Researcher: We start from a nanobody set against an ABM domain-containing protein from Lewinellaceae. Residue numbers simply count along each chain shown, so they are not a standard antibody scheme.

Target: MLTVFSEHYLTPDGRLYFPTWTAELHRSLAKFDGFSKLEAVEDLERPERQLLWITFHDMESMLRWSSSCDHRRVMGLMEWKQLRKPYTQLLVPTVHSSRAPAQ

Starting nanobody: QVQLVESGGGSVQAGGSLRLSCAASGSLSDMFLVAWFRQAPGKGREGVAVITDNGRTYDAVKGRFTISQDNAKNTLYLQMNSLKPEDTAMYYCAALDLGGVGGGRIYYDGKVYWGQGTQVTVSS

Predicted structure:
């Protein structure tokens, strides 16, 4: 599993649009082989942050989506609504769910 | 507008080593990530190793391959050790550009650049 964490820096219009955009992003990802989940998350101490987790089966799936026409279309919807490029990180879990914490 | 050219492929016996190079015509340090992929005959293309703009995050071959980047030469490398017949594939350099930032305007037209590939063949 590979997770893309991103923080988005949006114009006022972009902040209003973000829930609609994440729904469209999810709809596009839901049809894509190798997508696992999308979560829009809130930092309880700084709720103004716009944060996403997108989990893919592997890096091939993430790059295949990133090079797709659907990805270009969805990202284009935000083109005039961001103040700077998102901060992003790739994350790999170090604790596997099949090895549940001490039972 | 970025061209990627792989080199360093060839034939080698199992247990051997090869070093692949990927020369770029544009700045690799501006990419969201740079990576090596491979594709064996009859199989899908798979990621082998990646460097993001925040560091290394993925290595599919469990320590046998090492990805590195020389920004002064604008070149990405893959050091492949302990090669096995199942490593036989066409190897591709890839770079993902998620777009840029300028003066408070953002333009996210994500683009992936691919090289043409270099063949690696590992004999048993």

How does this starting design sit on the target?

Modeller: In the model, its long CDR3 loop covers most of the site. L96 lies on target L63 and S66, V101 on K85, R105 on W80, I106 on Q82 and R84, Y108 on M75, Q82 and P86, and V112 on S67. From CDR1, F32 rests on the strand residues T88 and L90, and L33 meets L63. In CDR2, V50 touches M59, T52 touches L90, D53 forms a salt bridge with K85, and the N54 side chain hydrogen-bonds to the backbone of T88. Framework F37 adds contact with E60 and L63. The surface is mixed: greasy patches on the helices and strands, with charged and polar residues around them. These structures, and every rise or fall in binding we discuss, are computed; no experiment has checked them.

Researcher: The first round changes three CDR3 residues: V101L, G104I and V112T. If these were the only differences from the parent, would binding remain the same?

Modeller: No, it would decrease, and the predicted drop is large, so the parent stays. In the parent, V101 lies on target K85, G104 only grazes Q82, and V112 rests on S67. The model cannot settle on a placement for the variant, so there are no new contacts to compare. One possible reason is bulk at 104, where a glycine with no side chain becomes a branched isoleucine, but the three substitutions can't be separated.

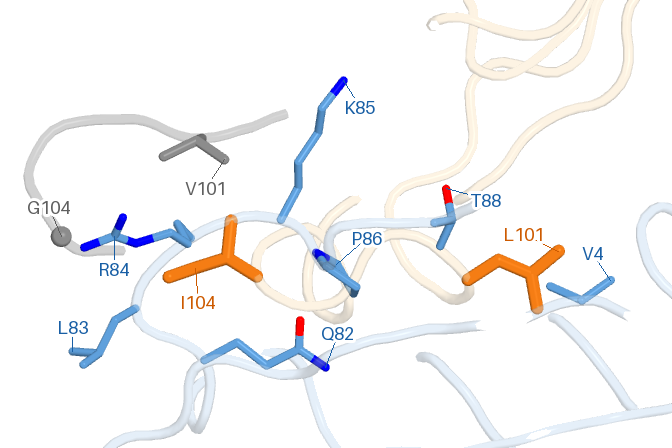
V101L and G104I on the parent's pose, near target K85 and Q82, with old side chains gray, new ones orange and target residues blue. Only one of the repeated predictions is pictured each time, with dashes for its possible hydrogen bonds; the text follows the consensus of the predictions, so the two can differ.

Researcher: Next come V50L in CDR2 and L96V at the start of CDR3. Would it be possible for you to tell me how binding shifts, if at all, with this variant?

Modeller: It is predicted to shift downward, and the parent is kept. V50 sits against target M59, and L96 against L63 and S66. Again the variant has no reliable pose. Both substitutions swap one greasy side chain for another, so a poorer fit in size or shape is a likelier cause than a change in polarity. Which of the two matters more is open.

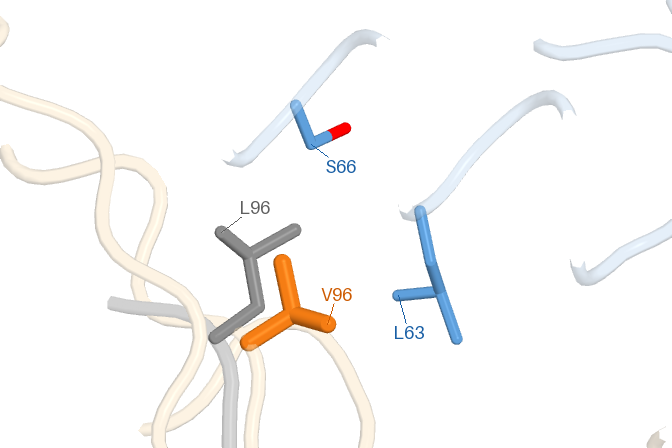
L96V beside target L63 and S66.

Researcher: The following round pairs L33M in CDR1 with Y58N in CDR2. Characterise the binding outcome.

Modeller: Improved binding, by prediction, so M33 and N58 both go into the parent. L33 touches only target L63. M33 reaches M59, M62, L63 and L90, joining the helix patch to the neighbouring strand. A long, flexible, greasy side chain plausibly suits that surface. Residue 58 has no steady target contact before or after, so the contacts point to M33, though no variant here tests it alone.

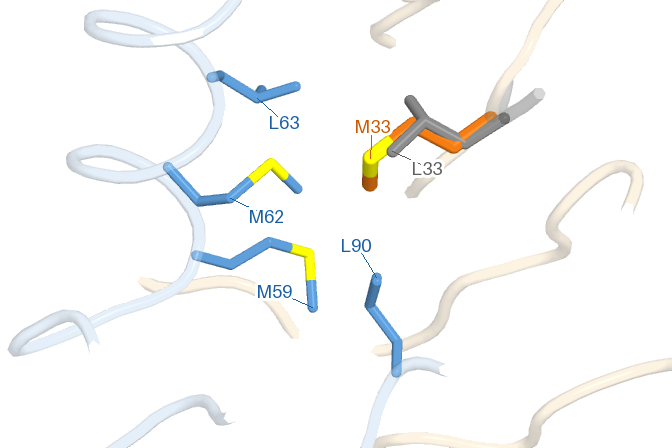
L33M facing target M59, M62, L63 and L90.

Researcher: Now two CDR3 substitutions, G100N and Y108D. Explain how they change binding to the target.

Modeller: They erode it badly, according to the model, and neither is kept. Y108 packs on target M75 and Q82 and hydrogen-bonds to Q82, while G100 has no steady contact. The variant can't be placed with confidence. Aspartate is smaller than tyrosine and carries a negative charge, which probably makes it a poor partner for greasy M75. G100N may contribute too.

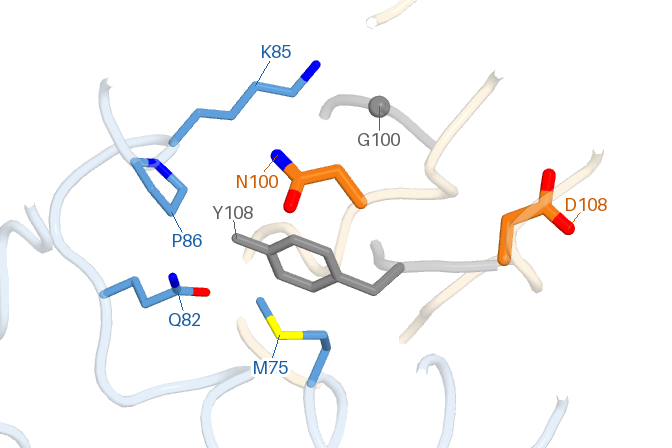
Y108D and G100N on the parent's pose, near target M75 and Q82.

Researcher: Take N58T in CDR2 with Y107I in CDR3. If they were the only differences from the parent, would binding remain the same?

Modeller: Yes, it is expected to remain about the same, and the parent is left as it was. T58 just grazes target V92, where N58 has no steady contact. Y107 brushes E79, and I107 loses even that. Neither side chain has much hold on the target in this pose, which would explain why so little changes.

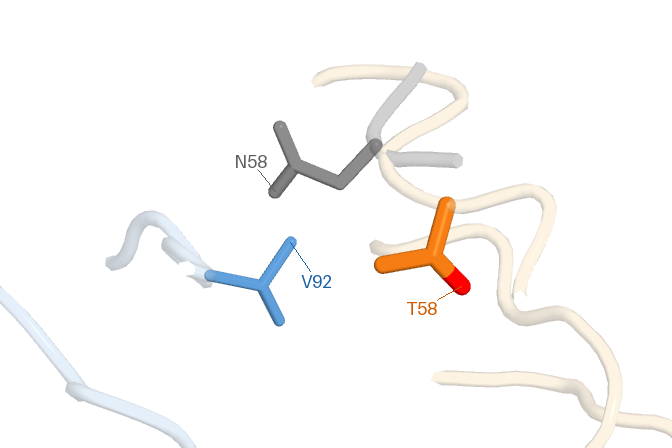
N58T beside target V92, with the parent laid onto the new pose.

Researcher: The next round is a single substitution in CDR3, I106N. Would it be possible for you to tell me how binding shifts, if at all?

Modeller: It shifts downward in the prediction, and I106 stays. The isoleucine packs on target R84 and K85, against the greasy stretches of those long side chains. N106 makes only light contact with M75 and Q82. Elsewhere, the hydrogen bond from the N54 side chain to the backbone of T88 disappears. Asparagine is more polar, so it probably gains less from packing here.

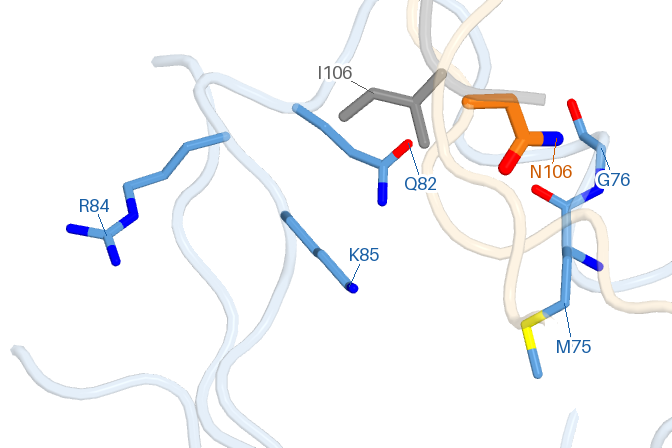
I106N among target M75, Q82, R84 and K85.

Researcher: N58Y puts back the tyrosine of the starting design, and L98F enlarges a CDR3 side chain. Characterise the binding outcome of the pair.

Modeller: Impaired binding, as modelled, so N58 and L98 remain. N58 has no steady contact, and L98 only skims target S66 and H71. With no dependable pose for the variant, the contacts don't show what goes wrong. Both new side chains are larger, so crowding is possible, but the blame can't be divided.

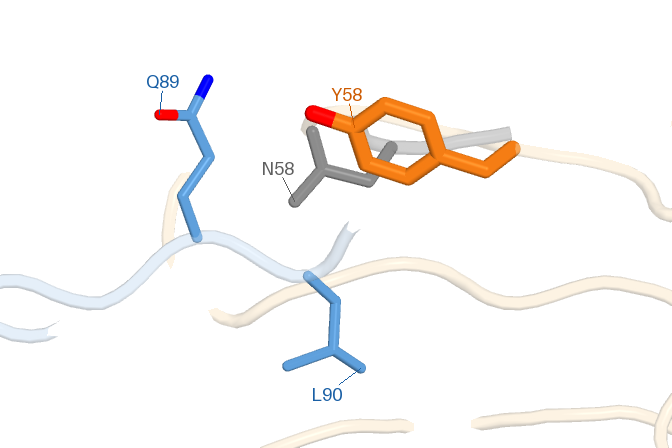
N58Y on the parent's pose, near target Q89 and L90.

Researcher: Three CDR3 substitutions arrive together: R105K, Y108N and V112A. Explain how they change binding to the target.

Modeller: They boost it, the model predicts, and all three enter the parent. The contacts do not readily explain this. R105 packs on target E79 and W80 and has a salt bridge with E79, while K105 merely grazes Q82. N108 keeps the contact with M75 but loses Q82. A112 keeps L63 but loses S67. I106 also comes away from R84 and K85. The one gain is D109 packing on R72, a pairing of opposite charges that may help. None of the three can be credited separately.

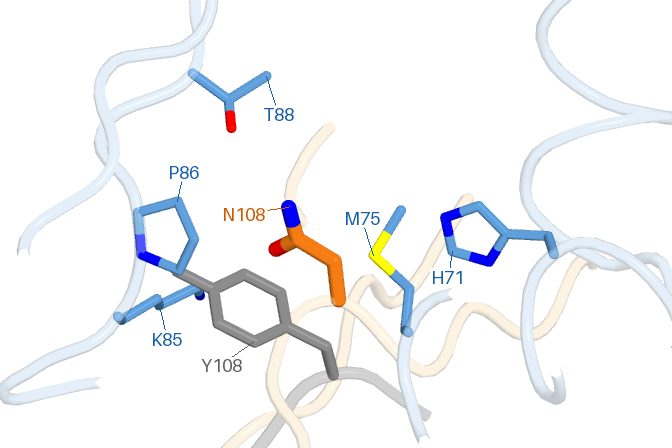
Y108N near target M75, with the parent laid onto the new pose.

Researcher: Next are T52I in CDR2 and G104N in CDR3. If these were the only differences from the parent, would binding remain the same?

Modeller: No, it would decrease by prediction, and the parent is unchanged. I52 holds on to target L90 and adds Q89. At 104, glycine shares a backbone-to-backbone hydrogen bond with W80, whereas N104 packs on W80 without it. Framework R45 gains a salt bridge with E60, but F32 loses L90. Losing the backbone bond at W80 may outweigh the gains, though the pair leaves that unproven.

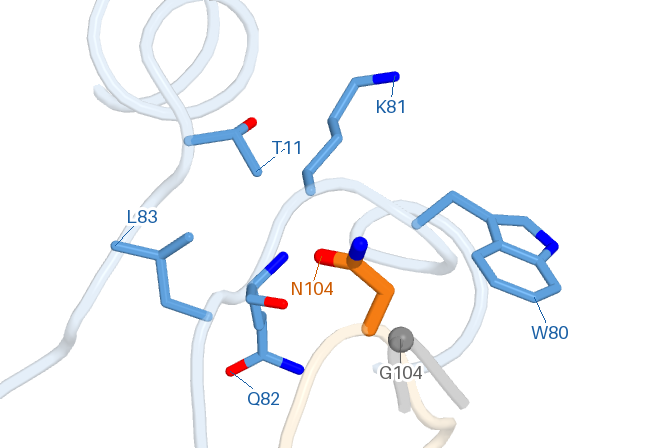
G104N beside target W80 and Q82.

Researcher: Y107N and G110W both fall late in CDR3. Would it be possible for you to tell me how binding shifts, if at all, with this variant?

Modeller: It shifts downward, and the computed loss is large, so neither is adopted. G110 only skims target S66 and S67, while W110 packs on S66, H71 and T88. N107 brushes K85 where Y107 brushed M75. The whole pose moves: F32 picks up Q89, L98 picks up T88, and L96 trades S66 for M62, while T52 loses L90. Tryptophan finds contacts, but its size may push the binder out of a better position.

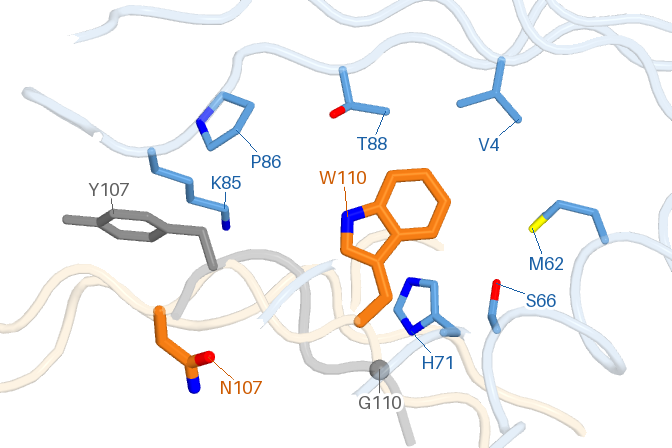
G110W and Y107N, with target S66, H71, T88 and K85 nearby.

Researcher: The next variant carries L96I and G110D, both in CDR3. Characterise its binding outcome.

Modeller: Strongly impaired binding, on the model's estimate, and the parent holds. L96 packs on target S66, and G110 lies lightly against S66 and S67. No trustworthy pose emerges for the variant. Isoleucine is as greasy as leucine but branches differently, and aspartate introduces a charge. Either could be at fault.

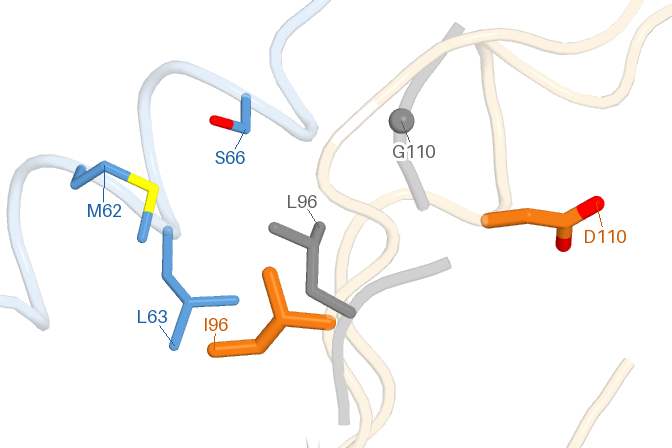
L96I and G110D on the parent's pose, near target M62, L63 and S66.

Researcher: G104K and N108E place two charged side chains in CDR3. Explain how they change binding to the target.

Modeller: They erode it severely, in the prediction, and both are dropped. K104 loses the backbone hydrogen bond with target W80, and E108 loses the packing on M75; neither finds a steady replacement. M33 does gain M62, R45 a salt bridge with E60, and K105 contact with E79, yet the ranking still falls far. A charged side chain is probably a poor substitute for N108 beside greasy M75.

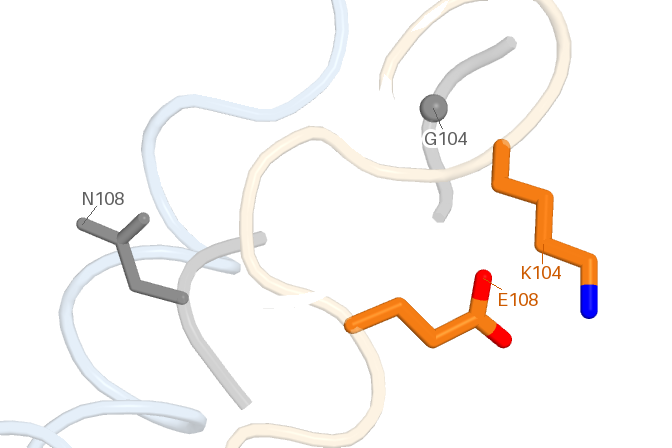
N108E and G104K, with the parent laid onto the new pose and no target residue close enough to be drawn.

Researcher: This round joins F32I in CDR1 with G99N and Y107F in CDR3. If these were the only differences from the parent, would binding remain the same?

Modeller: No, it would decrease, with a large predicted loss, and the parent carries on. F32 lies on target T88 and L90, G99 brushes K85, and Y107 brushes M75. The variant has no clear placement. F32 has the firmest contacts of the three, so losing its broad aromatic ring is a reasonable suspect, but the round doesn't isolate it.

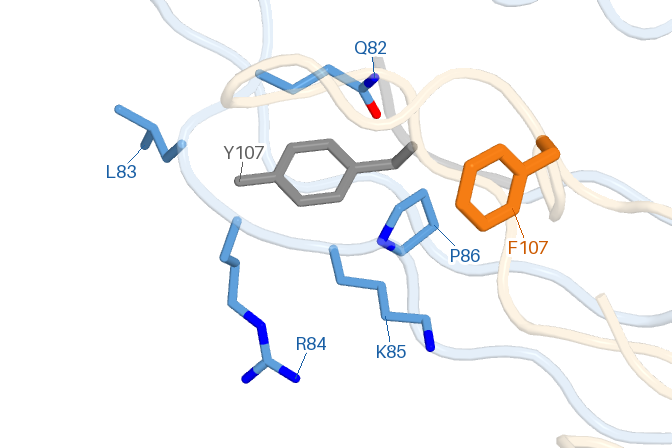
Y107F on the parent's pose, near target Q82, R84 and K85.

Researcher: I106V, N108Y and A112L are all in CDR3, and N108Y restores the tyrosine of the starting design. Would it be possible for you to tell me how binding shifts, if at all?

Modeller: It is predicted to shift downward, so all three are set aside. The edited positions change little: V106 grazes target Q82 instead of E79, Y108 still packs on M75, and L112 still packs on L63. The differences lie elsewhere. M33 swaps M59 for M62, V50 gains L90, and R45 gains its salt bridge with E60, but F32 loses L90 and D109 loses R72. Giving up that contact between opposite charges may be part of the cost.

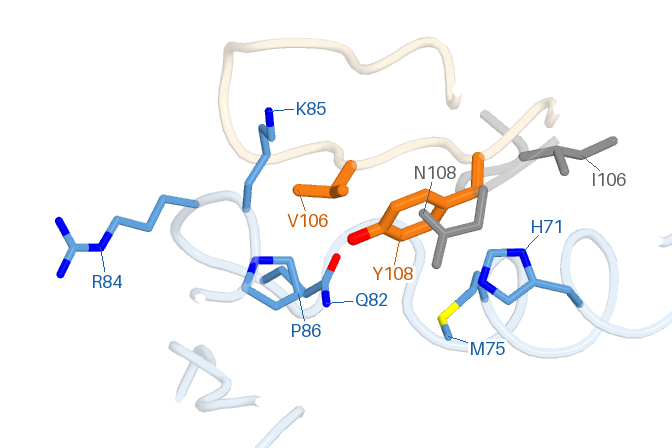
N108Y and I106V near target M75 and Q82, with the parent laid onto the new pose.

Researcher: Now D109N and G110L, neighbours in CDR3. Characterise the binding outcome.

Modeller: Improved binding, by prediction, and both join the parent. D109 gives up its salt bridge with target R72. N109 instead packs on P86, hydrogen-bonds to T88, and makes a backbone hydrogen bond to H71. L110 packs on V4 and M62, where glycine had only light contact with S66 and S67, and its backbone bonds to S66 and H71. The pose shifts: R45 gains a salt bridge with E60 and L96 gains M62, while F32 loses T88, V50 loses M59 and T52 loses L90. Leucine's greasy side chain plausibly suits V4 and M62, but the two substitutions share the credit.

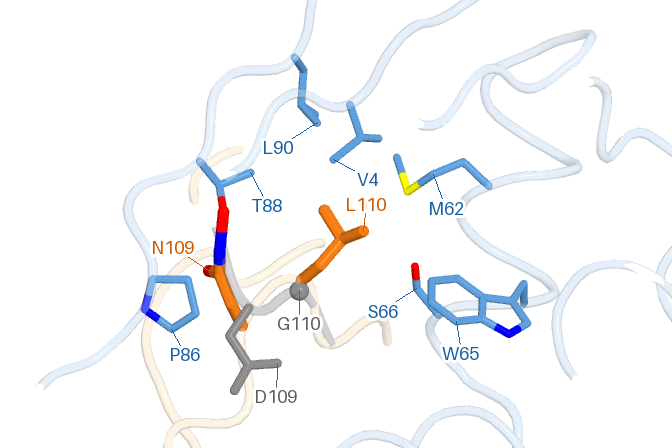
G110L and D109N among target V4, M62, P86 and T88, with the parent laid onto the new pose.

Researcher: L96F, G99R and N109Y come next, all in CDR3. Explain how they change binding to the target.

Modeller: They erode it heavily, the model suggests, and none is kept. L96 packs on target M62 and L63, G99 brushes K85, and N109 has the P86, T88 and H71 contacts just described. The variant's pose is too uncertain to read. R99 would bring a positive charge towards positively charged K85, which could repel it, but the two larger aromatic side chains may matter as much.

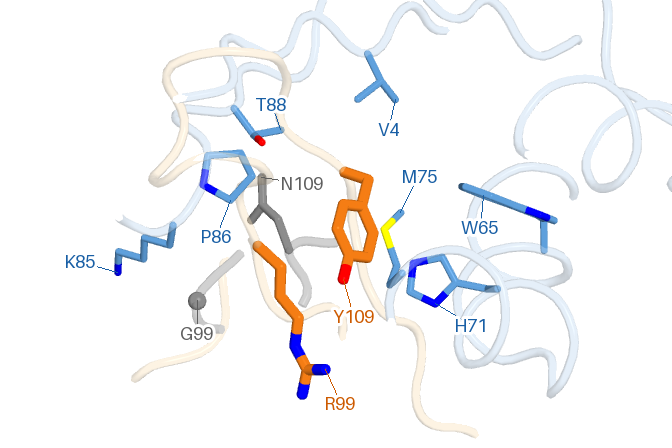
N109Y and G99R on the parent's pose, near target H71, K85, P86 and T88.

Researcher: A single substitution at the same CDR3 position: N109F. If it were the only difference from the parent, would binding remain the same?

Modeller: No, it would increase, according to the prediction, and F109 enters the parent. N109 packs only on target P86. F109 packs on S6, H8, W21, I54, M75 and P86, and keeps the backbone hydrogen bond to H71, though the bond to T88 goes. I106 also gains M75, and K111 gains H71. A greasy aromatic ring very likely suits this largely greasy pocket better than a polar amide. Nothing else changes in the sequence, so the gain belongs to this substitution.

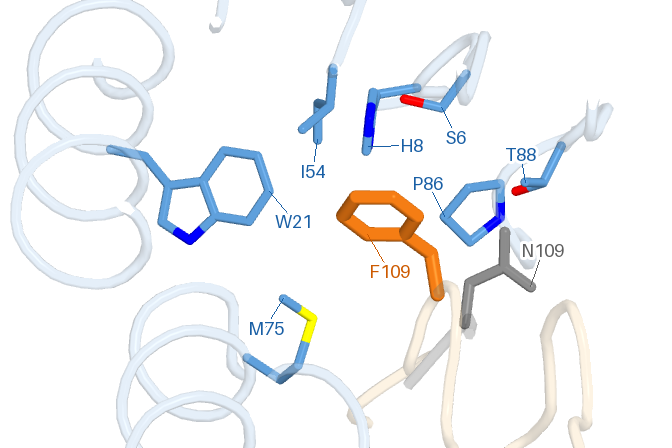
N109F surrounded by target W21, I54, M75 and P86.

Researcher: N108S and L110A both shorten CDR3 side chains. Would it be possible for you to tell me how binding shifts, if at all?

Modeller: It shifts downward, with a large predicted loss, and the parent stands. S108 loses target M75. A110 no longer packs on V4 and M62, and only skims S66, S67 and H71. The pose shifts again: F32 regains T88, and F37 and V50 touch M59, but R45 loses E60 and K105 loses its backbone hydrogen bond with W80. Alanine is probably too small to fill leucine's place, though N108S may add to the damage.

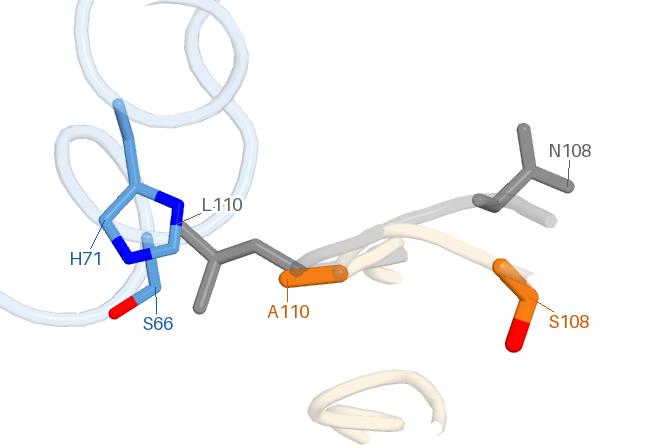
L110A and N108S near target S66 and H71, with the parent laid onto the new pose.

Researcher: Which design ranks best overall, and how does it differ from the starting one?

Modeller: The parent that came out of N109F. It carries L33M, Y58N, R105K, Y108N, D109F, G110L and V112A, and is predicted to bind far better than the starting design, with a confident modelled interface.

Best design: QVQLVESGGGSVQAGGSLRLSCAASGSLSDMFMVAWFRQAPGKGREGVAVITDNGRTNDAVKGRFTISQDNAKNTLYLQMNSLKPEDTAMYYCAALDLGGVGGGKIYNFLKAYWGQGTQVTVSS

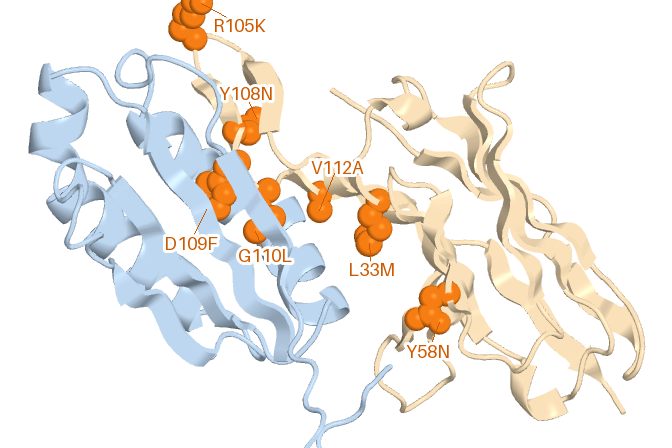
The whole complex, target pale blue and binder pale orange, with the side chains that differ from the start as orange spheres.

Researcher: What does this target want from a binder?

Modeller: The predictions favor greasy side chains of the right size at a few positions. The clearest is 109, where phenylalanine fills the pocket around target W21, I54, M75 and P86. At 110, leucine reaches V4 and M62; tryptophan, aspartate and alanine all appear in variants that rank far worse, though each has a companion substitution. At 96, leucine sits on M62 and L63, and valine, isoleucine and phenylalanine all come with losses, again in company. Methionine at 33 and phenylalanine at 32 look useful on the nearby helix and strand. I106 is worth keeping, since asparagine alone weakens predicted binding.

Researcher: And the polar parts, and what to avoid?

Modeller: Framework R45 can pair with target E60, a sensible match of charges, but that salt bridge also appears in variants that lose, so it isn't enough alone. Position 108 favors a neutral side chain beside M75: aspartate and glutamate both sit in variants that fall far. Glycine looks best left at 104, where isoleucine, asparagine and lysine all accompany losses, and at 99, where asparagine and arginine do. Position 58 seems more forgiving, at least between asparagine and threonine. Above all, more contacts don't guarantee a better design: W110 gains several and still ranks far worse, so fit has to count alongside reach.